Client: How does a binder grip a surface where greasy side chains lie beside acidic loops? It has to cover the first without stranding the charges of the second. My target is a baseplate wedge protein, or possibly one domain of it.

Target sequence: MSNGTKVSLFDTINDYLSELKAASVLVKFDDDQYRKYCYKPKLLCYDIYGNPELYFIILLMNDMADVKEFNKKTAYMLPKNYMSILTSYIYNSEKSAIDSYNTKYSD

Starting binder: SSSAISEEELRRLFQFLMSKLKEMIKFAEFISESEIDEEEKEERRKILRRMMRKARRLLFIIIEAMKEQEE

In silico complex, binder last:
């Protein structure tokens, strides 16, 4: 027999933990990678995702409030498929704004 | 539908997230460049971390909503 209120709270927590497991990957750096990426989340973001624009998401996933905190041999990272969704949304938003501007002023 | 986030609402949430990311980046740079001692910097970093945790939750909500709209 479940307690509705308490089950709802625990269900919410479990859902969040499940999303973290599905939404993040723990990356381990070897010595060469550590030397390359220590203090350089923008470089890591470029090498892994193809652009540096959303590098702060790497810090956000690891509770790092300063680039100097990016100094561990491990990091939680957003999987490429989720980052691709965000990047596509940025591109589509910019394209839509450009198309609206061109239509408005091409008459 | 009202049972799902509309595309306009999702656009607003995404824009809000991007605005907050920009604010947090500026705040992080301000803390790093400040002429205050490390103890005071760490107190401000605690505030930034709270903002970051809220933004992370919003990020996951946005990602899940974007996945549902791709059907």
């Amino acid at each position: 027999m479940s307690n509705g209120t308490k089950v709802s709270l625990f269900d919410t927590i479990n859902d969040y933990l499940s999303e973290l497991k599905a939404a993040s990957v723990l990356v381990k750096f070897d010595d060469d990678q550590y030397r390359k990426y220590c203090y350089k989340p923008k470089l890591l973001c470029y090498d892994i995702y193809g652009n540096p624009e959303l590098y702060f998401i790497i810090l956000l996933m690891n509770d790092m409030a300063d680039v100097k905190e990016f100094n561990k041999k491990t990091a939680y990272m957003l999987p490429k498929n989720y980052m691709s969704i965000l990047t596509s949304y940025i591109y589509n938003s910019e394209k839509s704004a450009i198309d609206s501007y061109n239509t408005k002023y091409s008459d | 539908s009202s049972s799902a986030i509309s595309e306009e609402e999702l656009r607003r949430l995404f824009q809000f997230l991007m605005s907050k990311l920009k604010e947090m980046i500026k705040f992080a740079e301000f803390i790093s460049e400040s002429e205050i001692d490390e103890e005071e910097k760490e107190e401000r970093r605690k505030i930034l971390r709270r903002m970051m945790r809220k933004a992370r939750r919003l990020l996951f909500i946005i990602i899940e909503a974007m996945k549902e709209q791709e059907e």

Consultant: The starting binder lays two helices across that surface, offering hydrophobic residues to the greasy parts and arginines to the acids. All structures and outcomes here are computed predictions, not measurements. Swaps are always in the binder, and each design is compared with the best design so far.

Client: In the second helix, R56 touches target L60 and M61, hydrogen-bonds to the L60 backbone and forms a salt bridge with D63. Binder L59 rests against target I57 and L86. Does R56M+L59V improve recognition?

Consultant: No, predicted recognition is far worse, with no reliable placement of the binder. Methionine cannot replace arginine's polar bonds and valine has less reach than leucine, so either could be responsible.

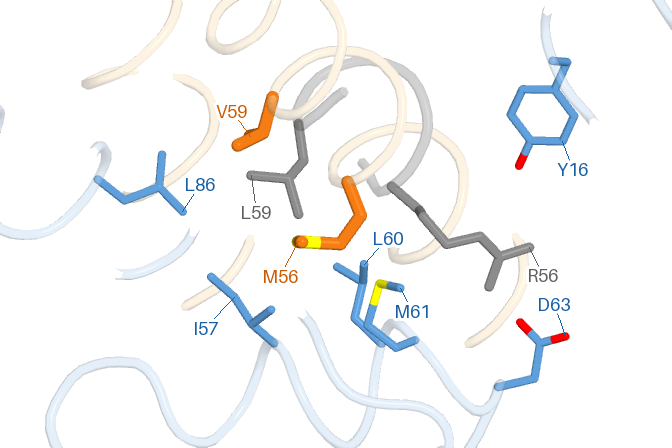
R56M+L59V overlaid on the earlier pose near target I57, L60, D63 and L86, with old side chains gray, new ones orange and target residues blue. Dashes in these pictures mark polar contacts in a single prediction; the text counts only contacts that most of the models share.

Client: I25, in the first helix, touches target F56. Does I25K+R56K, which also changes that D63-pairing arginine, leave binding intact?

Consultant: No, it severely impairs predicted binding, and the pose is uncertain. Lysine keeps the charge at 56 but lacks arginine's broad hydrogen-bonding head, while at 25 it brings charge to a hydrophobic contact. Both may matter.

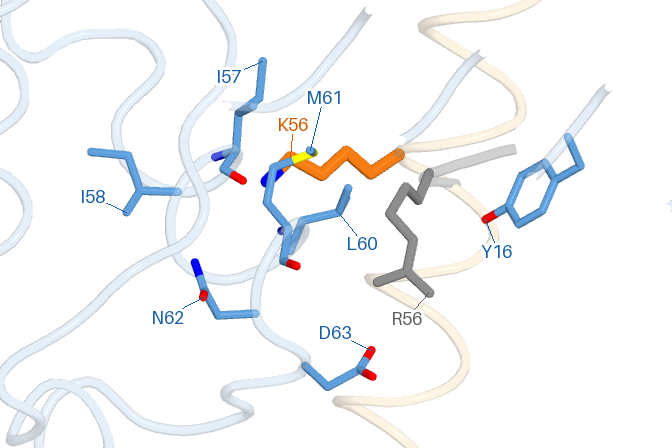
R56K overlaid on the earlier pose near target L60, M61 and D63.

Client: Imagine R56V+L59V, changing the same contacts with target L60, D63, I57 and L86. How would affinity compare?

Consultant: Predicted affinity is much lower, again without a trustworthy pose. Valine is short and uncharged, so probably cannot stand in for R56, though L59V may contribute.

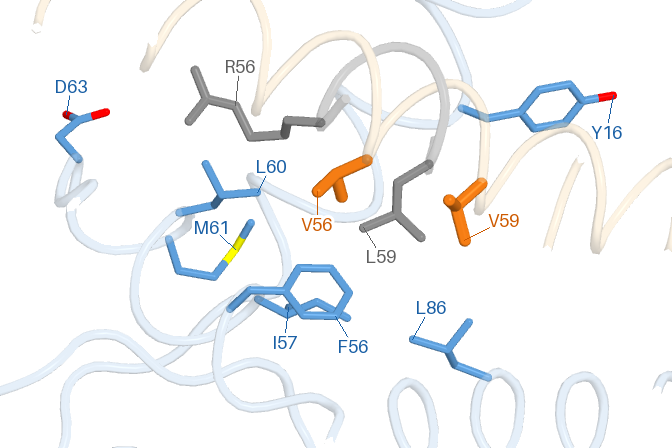
R56V+L59V near target I57, L60, D63 and L86.

Client: Binder M24 touches target F56, and binder L48 touches target A65. Describe how M24R+L48A binds.

Consultant: Far more weakly in the model, which finds no convincing arrangement. Adding charge beside an aromatic ring while trimming a leucine plausibly spoils hydrophobic packing.

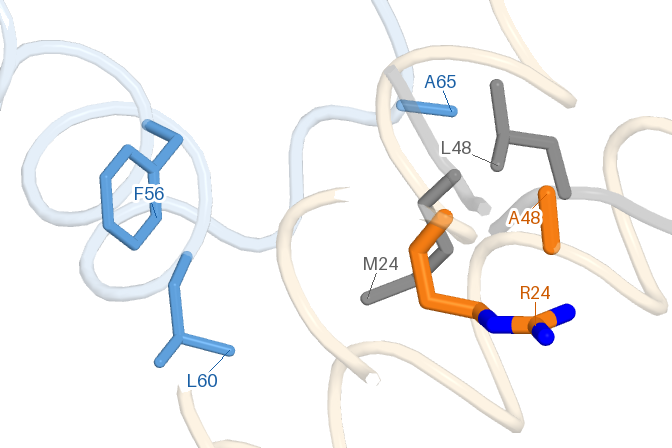
M24R+L48A near target F56, L60 and A65.

Client: Binder Q15 has no lasting contact, while M66 lies against target I85, L86 and Y89. Any benefit from Q15N+M66I?

Consultant: Yes, a predicted benefit, and both swaps carry forward. N15 makes no stable contact either. I66 keeps I85 and Y89 but leaves L86, and binder A55 now meets target L60. A stiffer, branched side chain may suit this patch, although the contacts don't clearly explain the gain.

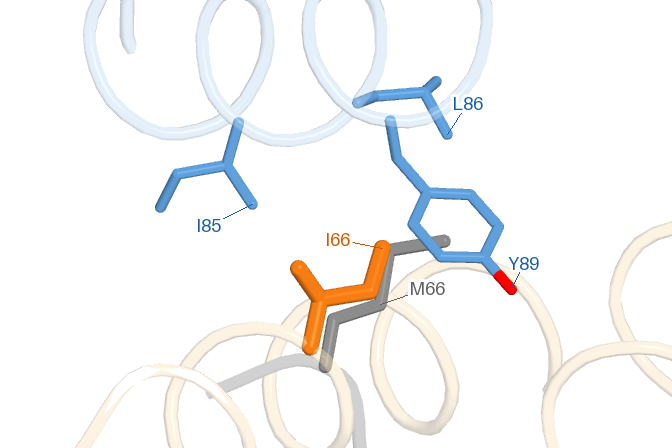
M66I beside target I85, L86 and Y89.

Client: Binder R11 now only grazes target Y89, and binder E70 has no steady partner. Would R11Q+E70L hurt the grip?

Consultant: No, it is predicted to improve it, and this becomes the best design so far. Q11 lies against Y89 and hydrogen-bonds to its backbone and to target N92. L70 covers target Y82 and I85, and the pose shifts. A neutral amide seems suited to the polar groups and leucine to the greasy ones, but their contributions aren't separated.

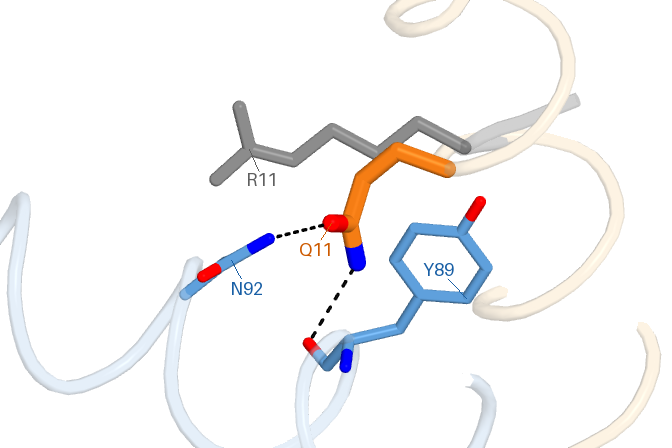
R11Q near target Y89 and N92, with the old binder overlaid on the new pose.

Client: Binder F14 now nestles among target L54, L86, Y89 and I90, and K67 touches target Y82. Does F14V+K67A improve recognition?

Consultant: No, predicted recognition is about the same, so neither is kept. V14 retains L86 and Y89, while A67 scarcely reaches Y82. Binder Q69 gains a hydrogen bond to Y89, which may offset the lost packing.

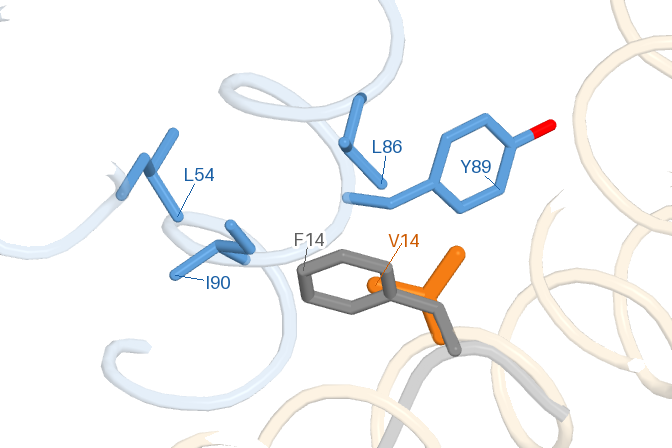
F14V among target L54, L86, Y89 and I90.

Client: M24 now touches target F56 and L60. R56 lies along target L17, L20 and L60, bonds to the L60 backbone and pairs with D15 and D63. Does M24R+R56Q leave binding intact?

Consultant: No, predicted binding is badly impaired. The pose shifts, and R24 leaves F56 and L60. Q56 hydrogen-bonds to the L60 backbone and D63 but cannot form salt bridges. Lost packing and lost charge pairing are both plausible causes.

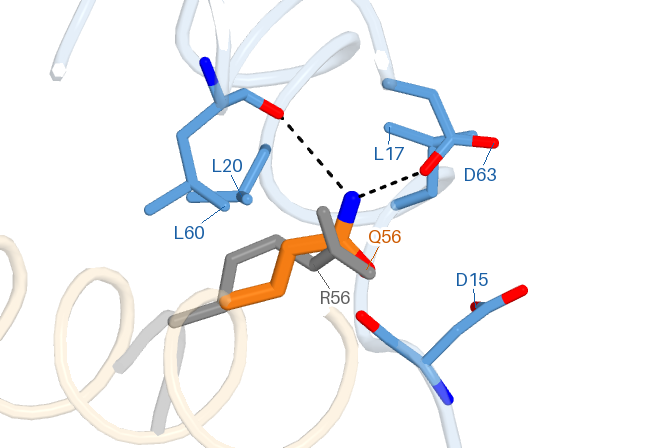
R56Q near target D15, L17, L20, L60 and D63.

Client: Binder I25 contacts target Y55 and F56, and binder F60 contacts target Y16, E19 and L20. How would the affinity of I25T+F60L compare?

Consultant: Predicted affinity is comparable, and the design is set aside. T25 keeps Y55, and L60 on the binder keeps E19 and L20. The aromatic contacts they give up appear dispensable.

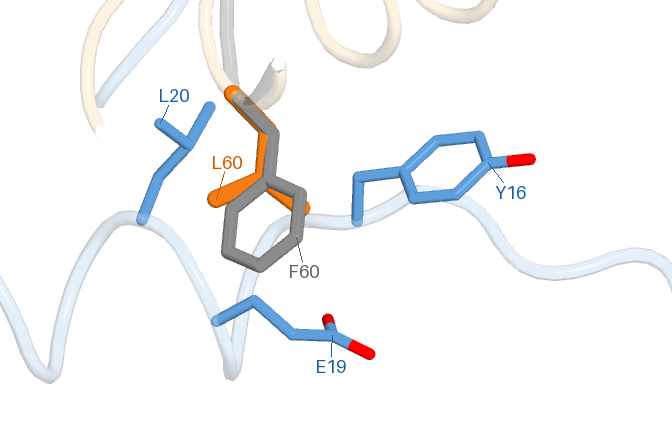
F60L beside target Y16, E19 and L20.

Client: Binder M52 fits against target L60, D63, M64 and A65, while binder K54 has no regular contact. Describe how M52F+K54R binds.

Consultant: It is predicted to bind much more weakly. F52 keeps only L60 and A65, R54 finds no partner, and binder M24 loses target F56. A rigid ring may fit poorly where flexible methionine follows the loop.

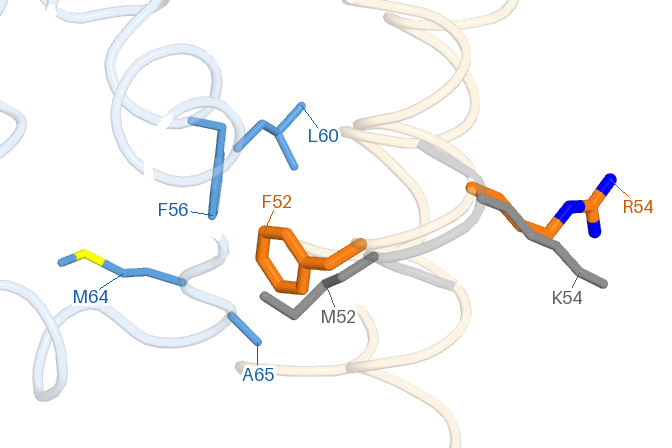
M52F+K54R near target F56, L60, M64 and A65, with the old binder overlaid on the new pose.

Client: S1 is at the binder's tip, with no persistent contact. Any benefit from S1N+M52F, again replacing the methionine against the target's D63–A65 loop?

Consultant: None, it's a large predicted liability. N1 stays unengaged, and F52 touches target L60, M64 and A65. Binder F14, L21 and M24 each lose a contact, as they did before. With the same result beside different noncontacting swaps, M52F is the likely cause, perhaps by wedging the first helix away.

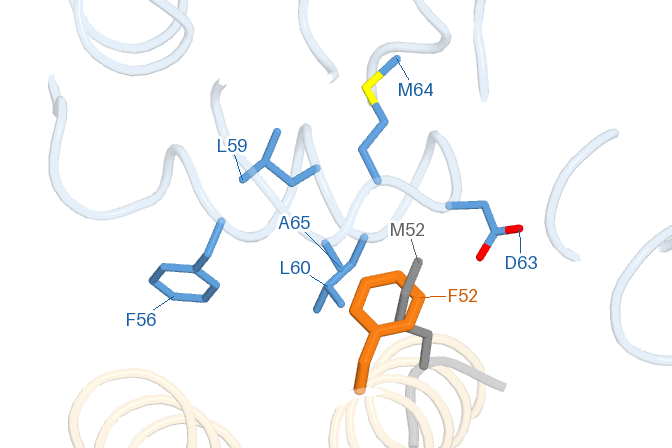
M52F near target F56, L60, D63, M64 and A65.

Client: Binder A28 just brushes target A65, near where M24 covers F56 and L60. Would M24R+A28V hurt the grip?

Consultant: Yes, the predicted grip is far weaker. R24 trades that packing for a hydrogen bond to the A65 backbone, and V28 meets target D66. Every design with M24R has fared badly, suggesting the site prefers a nonpolar residue, though that swap never appears alone.

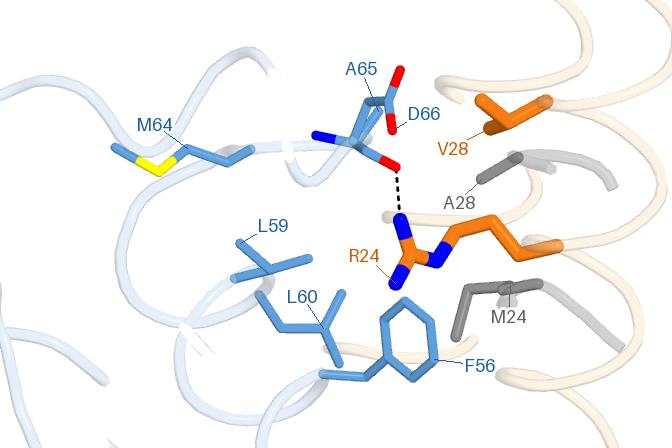
M24R+A28V near target F56, L60, A65 and D66.

Client: R56 pairs with target D15 and D63, and binder L70 covers target Y82 and I85. Does R56D+L70F improve recognition?

Consultant: No, predicted recognition worsens sharply, leaving no dependable pose. An aspartate between those acids should be repelled, which would obscure any effect of the larger ring at 70.

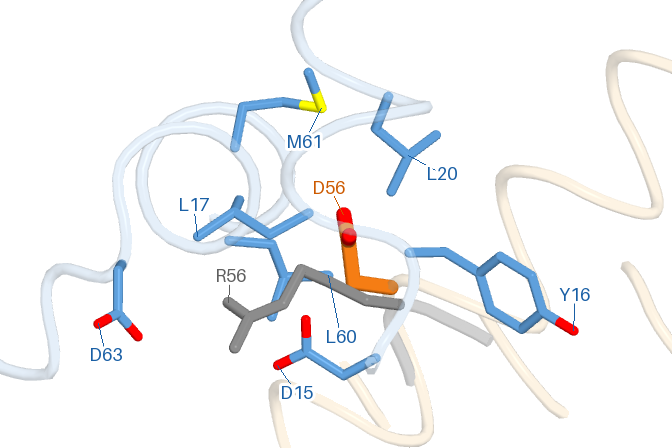
R56D overlaid on the earlier pose near target D15, L60 and D63.

Client: Binder E7 hydrogen-bonds to target Y89, and K67 leans on target Y82. Does E7K+K67H leave binding intact?

Consultant: No, predicted binding suffers greatly. K7 loses Y89, whereas H67 keeps Y82 and adds a hydrogen bond. Binder R49 also loses its salt bridge to target D63. Since position 67 tolerated alanine, I suspect the charge reversal at 7, without proof.

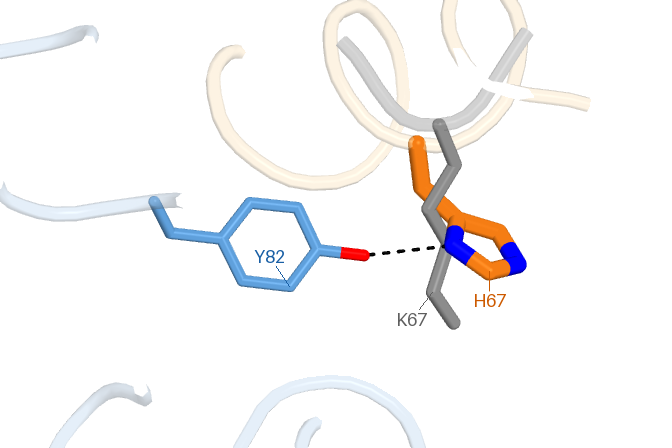
K67H beside target Y82.

Client: Imagine E7Q+L70E, changing that same Y89 partner and the leucine over target Y82 and I85. How would affinity compare?

Consultant: Predicted affinity is lower, though the drop is less severe. Neither Q7 nor E70 holds a steady contact. Glutamine is a weaker hydrogen-bond acceptor than glutamate, and a charged residue makes a poor cover for a greasy patch, so both may contribute.

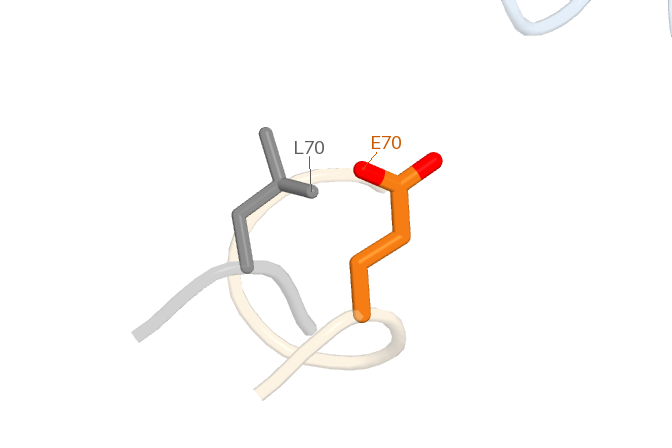
L70E with the old binder overlaid on the new pose and no target residue near enough to draw.

Client: Binder R53 touches target D15, and F60 sits on target Y16, E19 and L20. Describe how R53K+F60V binds.

Consultant: About as well as the best design so far in the model, so it isn't adopted. K53 touches target T12 and D15 and hydrogen-bonds to the D11 backbone. V60 keeps E19 and L20, again suggesting that a smaller hydrophobic residue suffices.

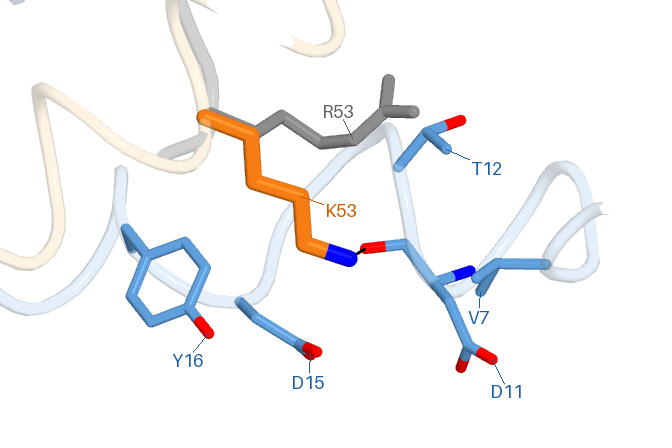
R53K near target D11, T12 and D15.

Client: Any benefit from F14V+M24H, where F14 meets target L54, L86, Y89 and I90, and M24 meets target F56 and L60?

Consultant: None, the predicted loss is large. V14 gives up only L54. H24 keeps F56 and bonds to the target's A65 backbone but leaves L60, and binder L48 loses A65. F14V was tolerated earlier, which points to the more polar histidine.

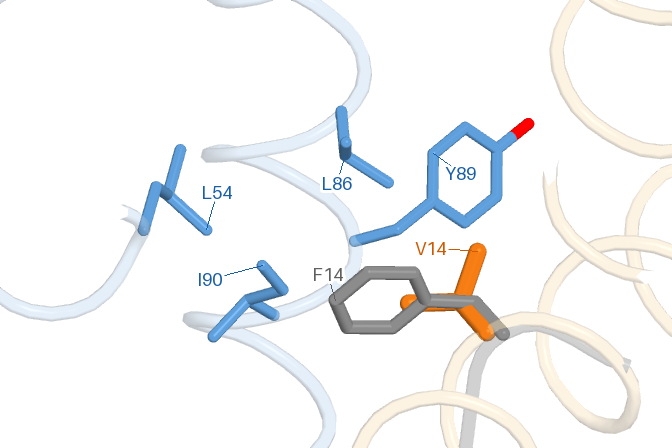
F14V among target L54, L86, Y89 and I90.

Client: Would F14Y+L70I hurt the grip, changing that same phenylalanine and the leucine against target Y82 and I85?

Consultant: Yes, it is predicted to weaken it greatly. Y14 loses target L54, I70 makes no lasting contact, and binder Q11 loses its bond to target N92. Valine at 14 also lost L54 without harm, so likelier causes are tyrosine's hydroxyl in a greasy pocket or isoleucine's different shape at 70.

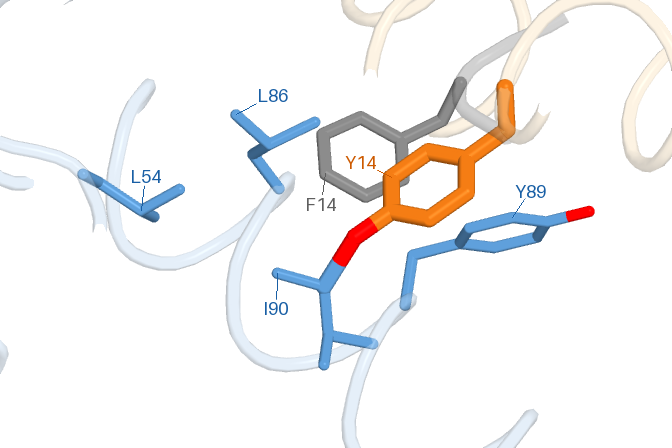
F14Y among target L54, L86, Y89 and I90.

Client: With binder F60 against target Y16, E19 and L20, and K67 against target Y82, does F60V+K67N improve recognition?

Consultant: No, predicted recognition is essentially unaffected, and neither swap is kept. V60 retains those neighbours, and N67 hydrogen-bonds to Y82. Binder R56 exchanges its salt bridge with target D15 for a backbone hydrogen bond, apparently at little cost.

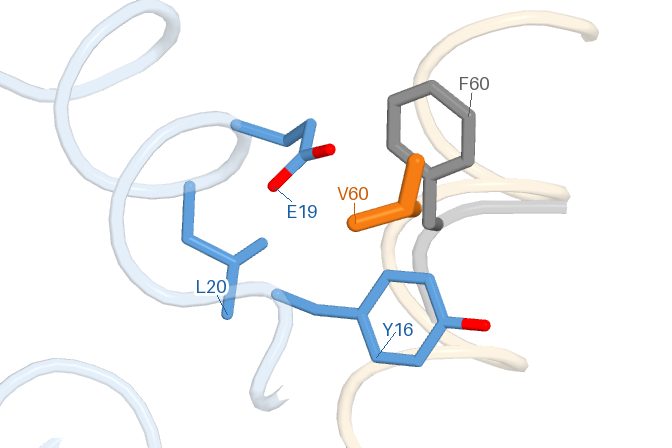
F60V beside target Y16, E19 and L20.

Client: Which design is best overall?

Consultant: The one carrying R11Q+Q15N+M66I+E70L. It is predicted to bind far better than the start, with a confidently modelled interface.

Final binder: SSSAISEEELQRLFNFLMSKLKEMIKFAEFISESEIDEEEKEERRKILRRMMRKARRLLFIIIEAIKEQLE

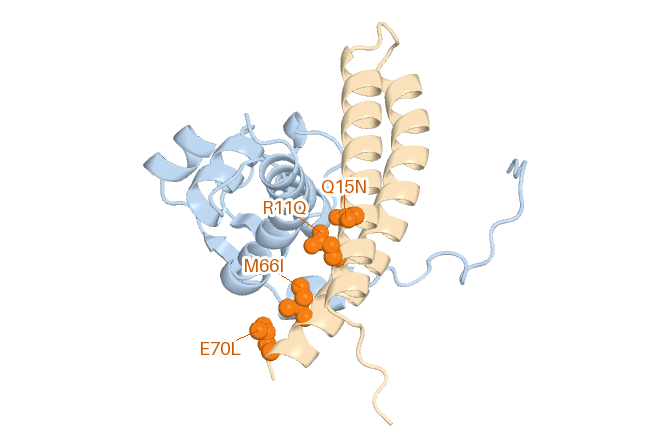
The final complex, with the target pale blue, the binder pale orange and side chains that differ from the start as orange spheres.

Client: What does this target want from a binder?

Consultant: The predictions favor a hydrophobic core with arginine reaching the acids. Binder R56 lies along target L60 and pairs with D63 and D15, although the D15 salt bridge seems expendable. R45 and R49 add pairing with target D66, D63 and E69, but were never varied. Flexible methionines suit binder positions 24 and 52, against target F56, L60 and the loop around A65.

Along the target helix bearing Y82, I85 and Y89, the predictions favor binder I66 and L70 for packing, E7 and Q11 for hydrogen bonds, and a nonpolar residue at 14. There is more freedom at binder 60, where smaller hydrophobic residues serve, and some at 25, 53 and 67.

They argue against replacing R56, putting arginine or histidine at 24, or placing phenylalanine at 52. Lysine at 7, tyrosine at 14, valine at 59 and replacements for L70 are also suspect. Because every swap came with a partner, these preferences remain inferences.